Replacements in a minibinder against a Bacteroidota cytidine deaminase

The target, a cytidine deaminase from Bacteroidota (possibly one domain of it): MITKDFHIQYVEYSWEEFAMLPEHQLYEVAHQAAVQAYAPYSGFHVGAAIQLDDGRVFWASNQENKAYPSGICAERAVIYYVQANYPGQTIQKLLLVANHESLQTDEPVYPCGACRQVLVEAEERQKSPIEIWMTGKNRVHQVQSCSDLLPLKFIL

The starting binder, a helical protein of 93 residues: GPDERLKEILRTRSRFIANIKDSVREAGREQGQATAELRDIVSRLSAAIRRFNRAARAGESAARQEELFDQAHAIQPELLAHAMRHQIEFRLN

Folding the sequences together gives this model.
Amino acid sequence: MITKDFHIQYVEYSWEEFAMLPEHQLYEVAHQAAVQAYAPYSGFHVGAAIQLDDGRVFWASNQENKAYPSGICAERAVIYYVQANYPGQTIQKLLLVANHESLQTDEPVYPCGACRQVLVEAEERQKSPIEIWMTGKNRVHQVQSCSDLLPLKFIL
Amino acid sequence: GPDERLKEILRTRSRFIANIKDSVREAGREQGQATAELRDIVSRLSAAIRRFNRAARAGESAARQEELFDQAHAIQPELLAHAMRHQIEFRLN
């Protein structure tokens, strides 16, 4: 029997530190995108913003459906848009914002398991890491590669 | 130091605002249209940026320069919302 370990690192920024980073501009895009979310069932208005290797920025929001499998998360919507329309470009950064009318969003929002798989495959397709920025009102968490969000990833 | 980090942050934010402003202006020019909303946003933002640049050139205090930058930055959400609503591409550099 052999025990094995993963070593996974993430960075935590206070909001004051994050507000001084260039990535705060990507947060502003994702924050505005969240306004367009359709979230009558969960109440979570999620925005995602992507920056490509040429600096161009794209965004989307979650669009829920009463038949939940027909809904789409913000990160999947923007990733699929970019992959369909700019297949020769690589995604450098993805940033998430979540707002809720009555619940606190003080801690960072993280991708769900299905969206972690979408991110990992996007990273594999482009053969370069995607930085993931997960924002909350009090602090921000960042990983250098979306593969760090899904250890023991699905491999064919 | 902190003073050098603040100057770098202000420069980066000014570049972002300028990039969005240029992208929105070019899109309006190419479509042969300019809206009263776009003109108002660009006018107010340009005036706020000029105030900041004058204070920076005059060597006014860091606190004053930050205050004027914050006034310009407060207009940024309107320009950003306009660009996003009209699907205008822009870059972060």

The site on the target comprised a helical surface running from Ala19 to Ala33, a neighbouring stretch of strand from Gly55 to Trp59, and nearby residues such as Gln51, Asp54 and Tyr86. The starting binder met the helical surface with its first and third helices and laid its C-terminal loop along the strand.

All structures and binding outcomes described here came from a prediction model, and none was measured. Each mutant was made from the running best, initially the starting binder, and compared with it.

The Arg91Leu mutant was predicted to bind the target worse. In the binder's loop, Arg91 had hydrogen bonded to the backbone of target Asp54 and rested against Gly55 and Arg56. The mutant could not be placed on the target with confidence, so its contacts were unknown. Leucine removes the repulsion between the two arginines, but its side chain cannot donate a hydrogen bond, which may have mattered more.

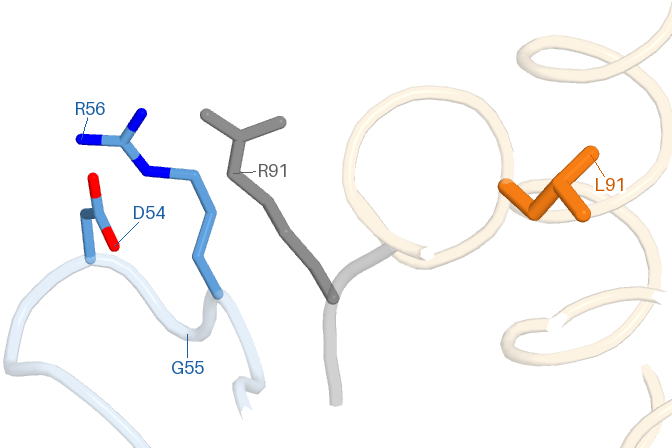
Arg91Leu overlaid on the earlier pose near target Asp54, Gly55 and Arg56, with the old side chain gray, the new one orange and target residues blue. Here and below, any dashes link polar atoms that lie close in one sampled model; the description keeps to bonds found in a majority of the models.

For Met84Phe with Phe90Gln, predicted affinity was lower than for the running best. Met84, in the binder's third helix, had packed against target Val29, Gln32, Ala33 and Trp59, while Phe90 reached from the loop to Val29, Val57 and Trp59. The two thus shared one largely hydrophobic patch. No reliable pose emerged, and either the rigid ring at 84 or the polar amide at 90 could have been responsible.

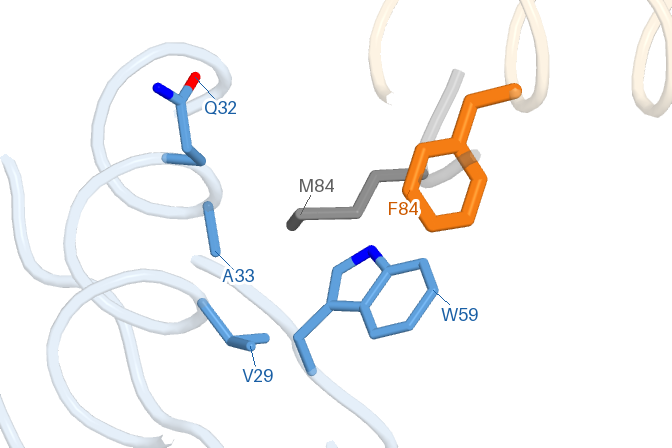
Met84Phe overlaid on the earlier pose, with target Val29, Gln32, Ala33 and Trp59.

Ile9Leu and Met84Ser were evaluated together, and the computed effect on binding was unfavorable. Ile9, in the binder's first helix, had leaned on target Met20. Leucine keeps that hydrophobic character, whereas serine is too short and polar to cover the Val29 and Trp59 patch as methionine had. Serine was the likelier culprit, but the pose was uncertain and the replacements were not separated.

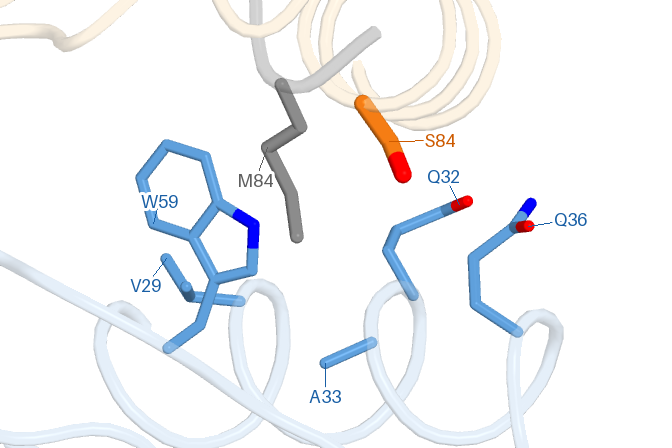
Met84Ser overlaid on the earlier pose, with target Val29, Gln32, Ala33, Gln36 and Trp59.

With Ile88Val and Arg91Asn, interaction with the target was predicted to be disfavored. Binder Ile88 had only grazed target Trp59, and the mutant had no dependable pose. Asparagine can donate hydrogen bonds but, like leucine, lacks the reach and charge of arginine, which probably suited the surroundings of target Asp54. A contribution from the valine could not be excluded.

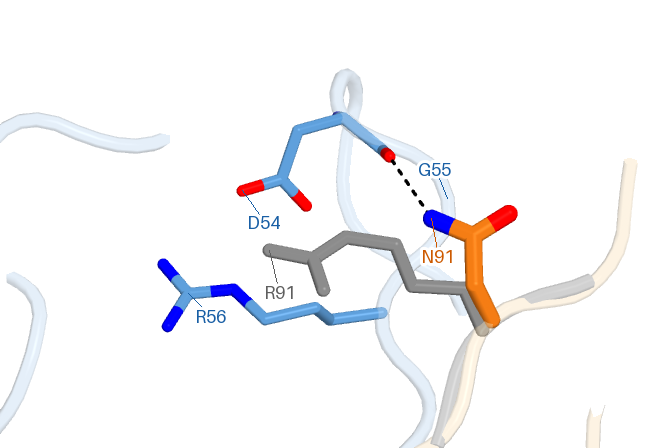
Arg91Asn beside target Asp54, Gly55 and Arg56.

The model suggested that Phe90Arg left affinity lower than before. Binder Phe90 had set its ring against target Val29, Val57 and Trp59, and its backbone had hydrogen bonded to that of Val57. The mutant's position was unresolved. Arginine is large, but burying its charged tip among those nonpolar side chains would presumably be costly.

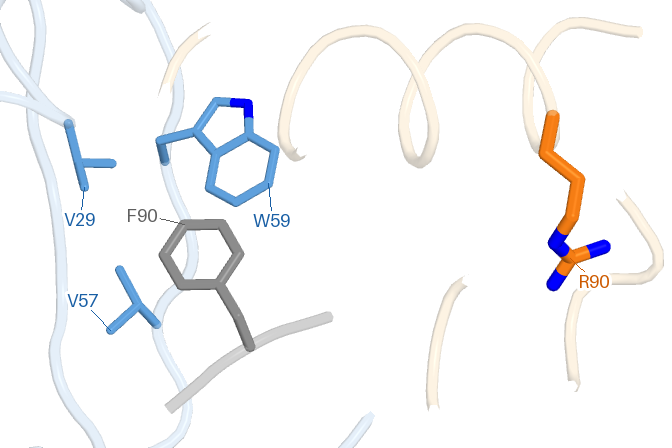
Phe90Arg overlaid on the earlier pose, with target Val29, Val57 and Trp59.

The Met84Lys mutant was expected to bind less well, and the model found no convincing placement for it. Lysine is long and flexible like methionine, but ends in a charge that prefers water. The result suggested that target Val29, Ala33 and Trp59 needed a nonpolar partner as well as one of the right length.

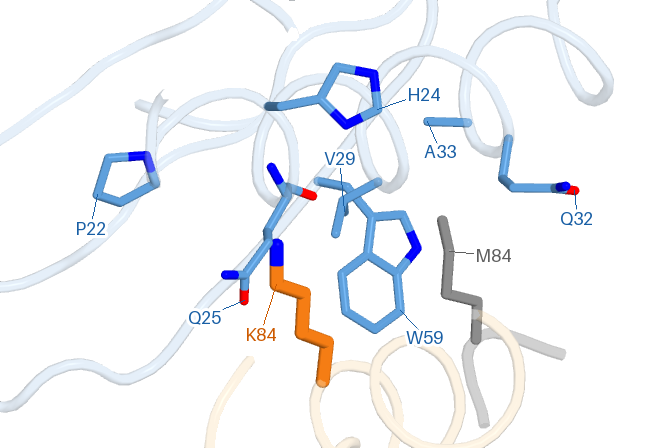
Met84Lys overlaid on the earlier pose, with target residues including Val29, Gln32, Ala33 and Trp59.

For Phe90Gly, modelled affinity fell below that of the running best, with no trustworthy pose. Glycine could in principle keep the backbone pairing with target Val57, but it offers no side chain to Val29 or Trp59 and makes a loop more flexible. The backbone alone seemed insufficient to hold this part of the binder.

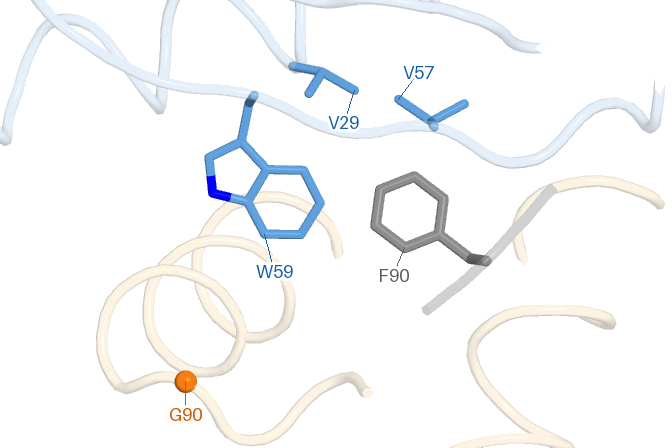
Phe90Gly overlaid on the earlier pose, with target Val29, Val57 and Trp59.

The predicted effect of Leu80Lys on binding was unfavorable. One helical turn before Met84, binder Leu80 had lain against target Glu28, Val29 and Gln32. A lysine might have been expected to pair with Glu28, but no secure pose supported that idea. Nonpolar cover for Val29 was probably worth more than the possible salt bridge.

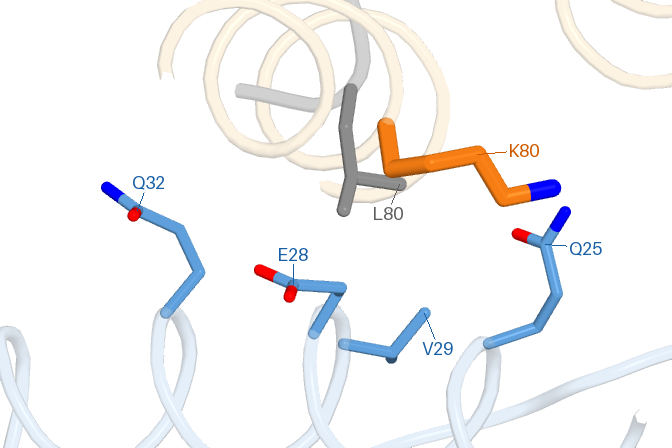
Leu80Lys among target Gln25, Glu28, Val29 and Gln32.

Under Leu80Asn, the modelled interaction was disfavored, and the binder's placement was unclear. Asparagine branches much as leucine does and carries no charge, but it is polar and less comfortable in a helix. As with lysine, the loss of hydrophobic packing on target Val29 was a plausible cause.

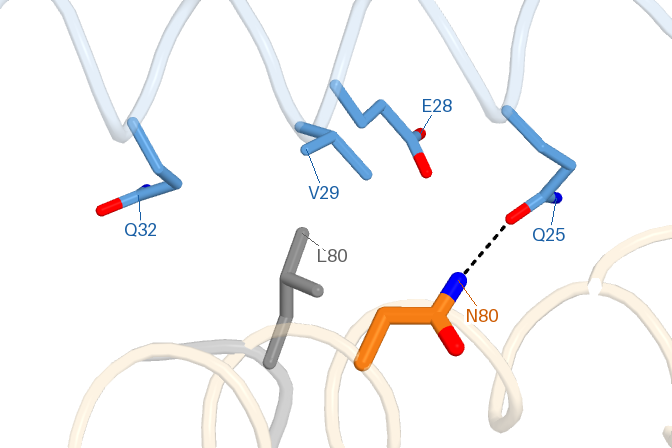
Leu80Asn among target Gln25, Glu28, Val29 and Gln32.

According to the model, Phe90Asp lowered affinity. In place of the ring against target Val29, Val57 and Trp59, it offered a short carboxylate, and no firm pose resulted. Since a positive charge, a negative charge and no side chain at all had each fared worse, the common loss appeared to be the large hydrophobic surface.

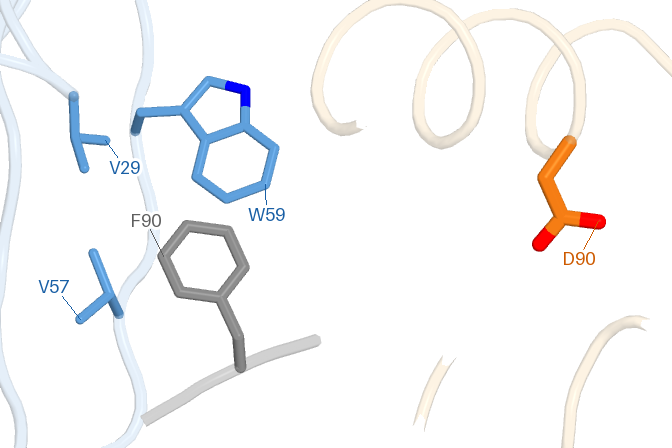
Phe90Asp overlaid on the earlier pose, with target Val29, Val57 and Trp59.

The mutant combining Ile9Leu and Met84Arg was predicted to bind worse. Without a reliable pose, the fate of the contact between binder position 9 and target Met20 could not be read. Arginine would bring a charge to the Val29 and Trp59 patch, as lysine had, although this pair could not apportion the loss.

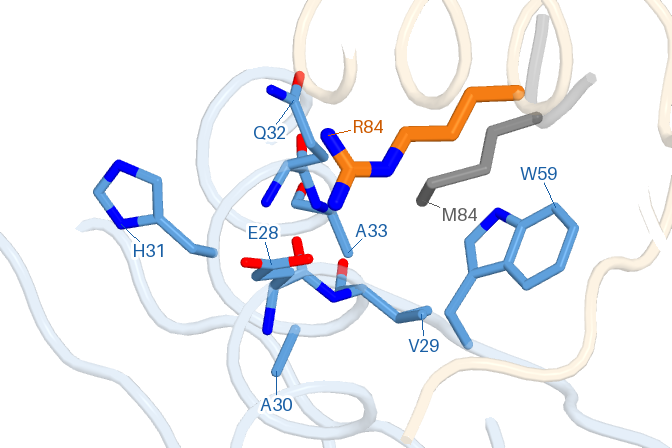
Met84Arg overlaid on the earlier pose, with target residues including Val29, Gln32, Ala33 and Trp59.

For Arg13Gln with Ala81Pro, computed affinity was lower than for the running best. Binder Arg13 had hydrogen bonded to the backbone of target Ala19, and Ala81 had only brushed Gln32. The model did not settle on a pose. The shorter glutamine may have missed Ala19, or proline, which lacks a backbone NH, may have distorted the helix right beside Leu80.

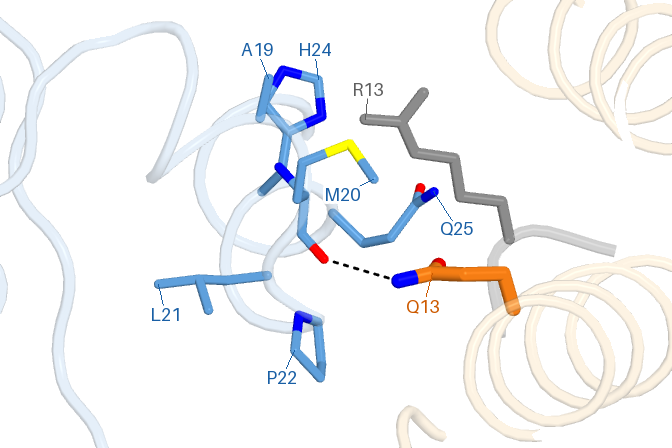
Arg13Gln near target Ala19, Met20, His24 and Gln25.

Asp3Ala and Ser23Ala were assessed as a pair, and the prediction for binding was favorable. Both positions lay in the binder's first helix, and neither touched the target steadily before or after. Elsewhere, binder Glu8 came to pack on target Met20, and Arg13 gained a hydrogen bond to His24 and packing on Gln25, while Leu92 lost its backbone hydrogen bond to Gln51. Alanine favors helices, so a steadier first helix was a possible explanation, though neither replacement could be credited alone. Both were carried forward in the new running best.

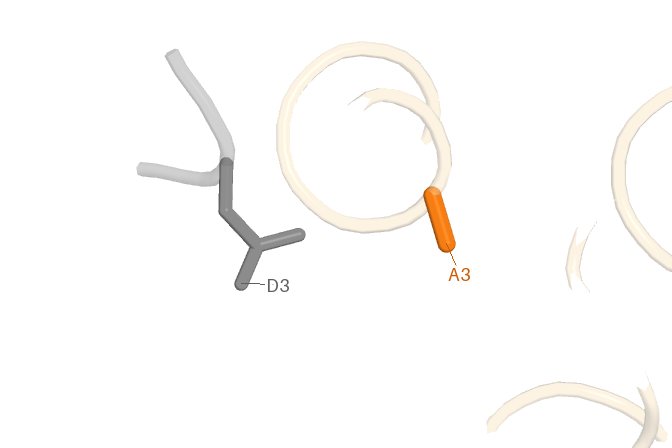
Asp3Ala, with the old binder overlaid on the new pose and no target residue close enough to draw.

With Thr12Val, interaction with the target was predicted to be essentially unaffected. In the running best, binder Thr12 made only glancing contact with target Met20, and valine made similarly light contact with Pro22. Exchanging a hydroxyl for a methyl group probably mattered little at so loosely engaged a position. Threonine was retained.

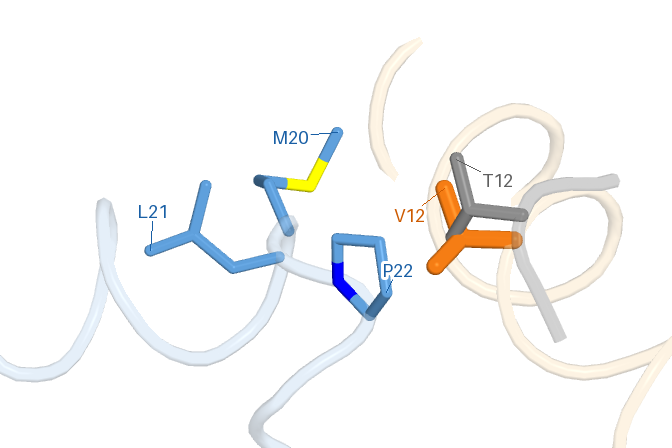
Thr12Val near target Met20, Leu21 and Pro22.

The model put affinity far lower than before with Leu80His. The leucine's packing on target Glu28, Val29 and Gln32 gave way to an uncertain pose. Histidine has bulk, but its flat, polar ring is a poor substitute for an aliphatic side chain. Together with lysine and asparagine, it pointed to a need for nonpolar contact here.

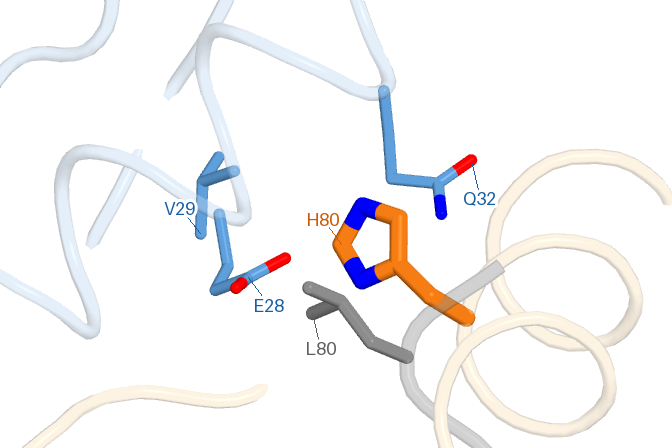
Leu80His overlaid on the earlier pose, with target Glu28, Val29 and Gln32.

Met84Arg, now without a replacement at position 9, was predicted to bind far worse and could not be positioned reliably. In this background, then, arginine alone was enough to do the damage. The likely reason was again the exchange of methionine's nonpolar packing on target Val29, Ala33 and Trp59 for a charged group.

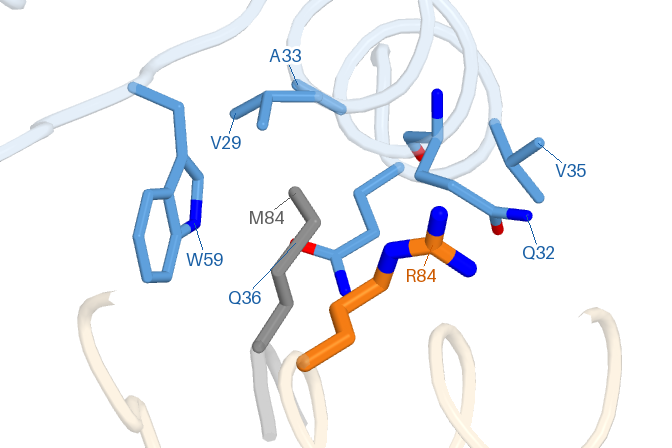
Met84Arg overlaid on the earlier pose, with target residues including Val29, Gln32, Ala33 and Trp59.

For Pro77Lys, predicted affinity was far higher than for the running best. Pro77, in the binder's third helix, had just touched target Gln32, and lysine lightly touched both Glu28 and Gln32. Binder His73 gained a hydrogen bond to Glu28, while Leu92 lost packing on Leu26 and Val57. The lysine's own contacts were too slight to explain the gain. Removing a proline may have regularized the helix, and a positive charge near Glu28 may have helped, although no salt bridge from the lysine appeared. This mutant became the running best.

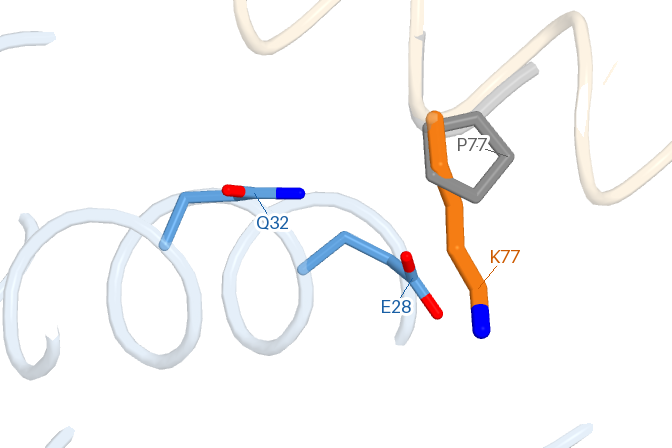
Pro77Lys beside target Glu28 and Gln32.

The computed effect of Ala36Pro on binding was strongly favorable. Position 36, in the binder's second helix, had no steady contact with the target as either residue. Binder Ile9 gained packing on target Glu16, and Arg13 gained packing on His24 and a salt bridge with Glu28. In exchange, Arg5 lost packing on Glu16, Arg13 lost packing on Gln25, and Gln76 lost a hydrogen bond to Gln25. Proline restricts the backbone and may have adjusted how the helices sat together, but the contacts did not reveal a mechanism. The replacement was kept.

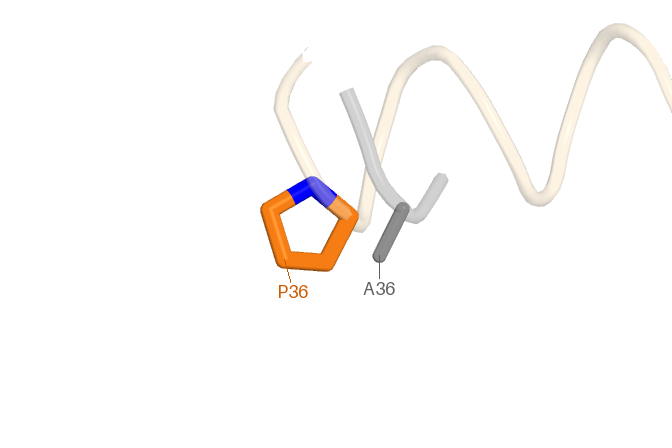
Ala36Pro, with no target residue close enough to draw.

The best design overall carried Asp3Ala, Ser23Ala, Ala36Pro and Pro77Lys. It was predicted to bind far better than the starting binder, with a confidently modelled interface.

Its sequence: GPAERLKEILRTRSRFIANIKDAVREAGREQGQATPELRDIVSRLSAAIRRFNRAARAGESAARQEELFDQAHAIQKELLAHAMRHQIEFRLN

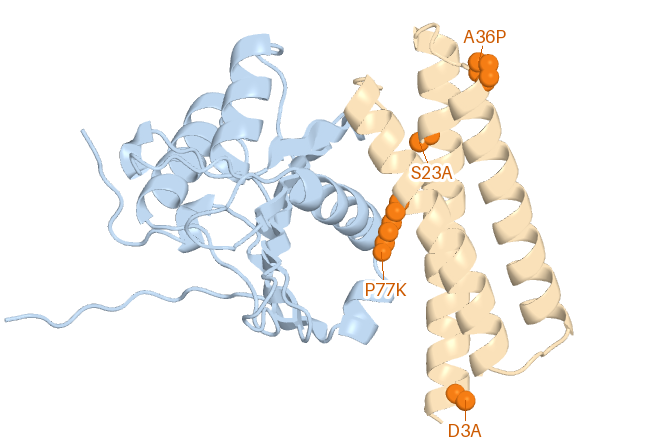
The final complex, with the target pale blue, the binder pale orange and side chains differing from the start as orange spheres.

Taken together, the predictions favored a hydrophobic center, with binder Leu80, Met84 and Phe90 gathered around target Val29 and the latter two also covering Trp59. The preferred side chains were aliphatic at 80, flexible and nonpolar at 84, and large and aromatic at 90, although few nonpolar alternatives were tried. In the loop, the backbones of binder Phe90 and Leu92 paired with target Val57 and Gly55, and the long, positive Arg91 was favored beside Asp54 despite the nearby Arg56.

Around that center, the final model had binder Arg13, His73 and Gln76 offering a positive charge and hydrogen bonds to target Glu28. Arg5 formed a salt bridge with Glu16, and Ile9 and Phe16 packed on Met20, though these roles were not tested singly. The predictions argued against charged or polar side chains at 80, 84 and 90, against glycine at 90, and against leucine at 91. They favored keeping those contacts intact while changing residues at the edge of the interface or away from it, with proline judged position by position: the largest gains came from removing it at 77 and introducing it at 36.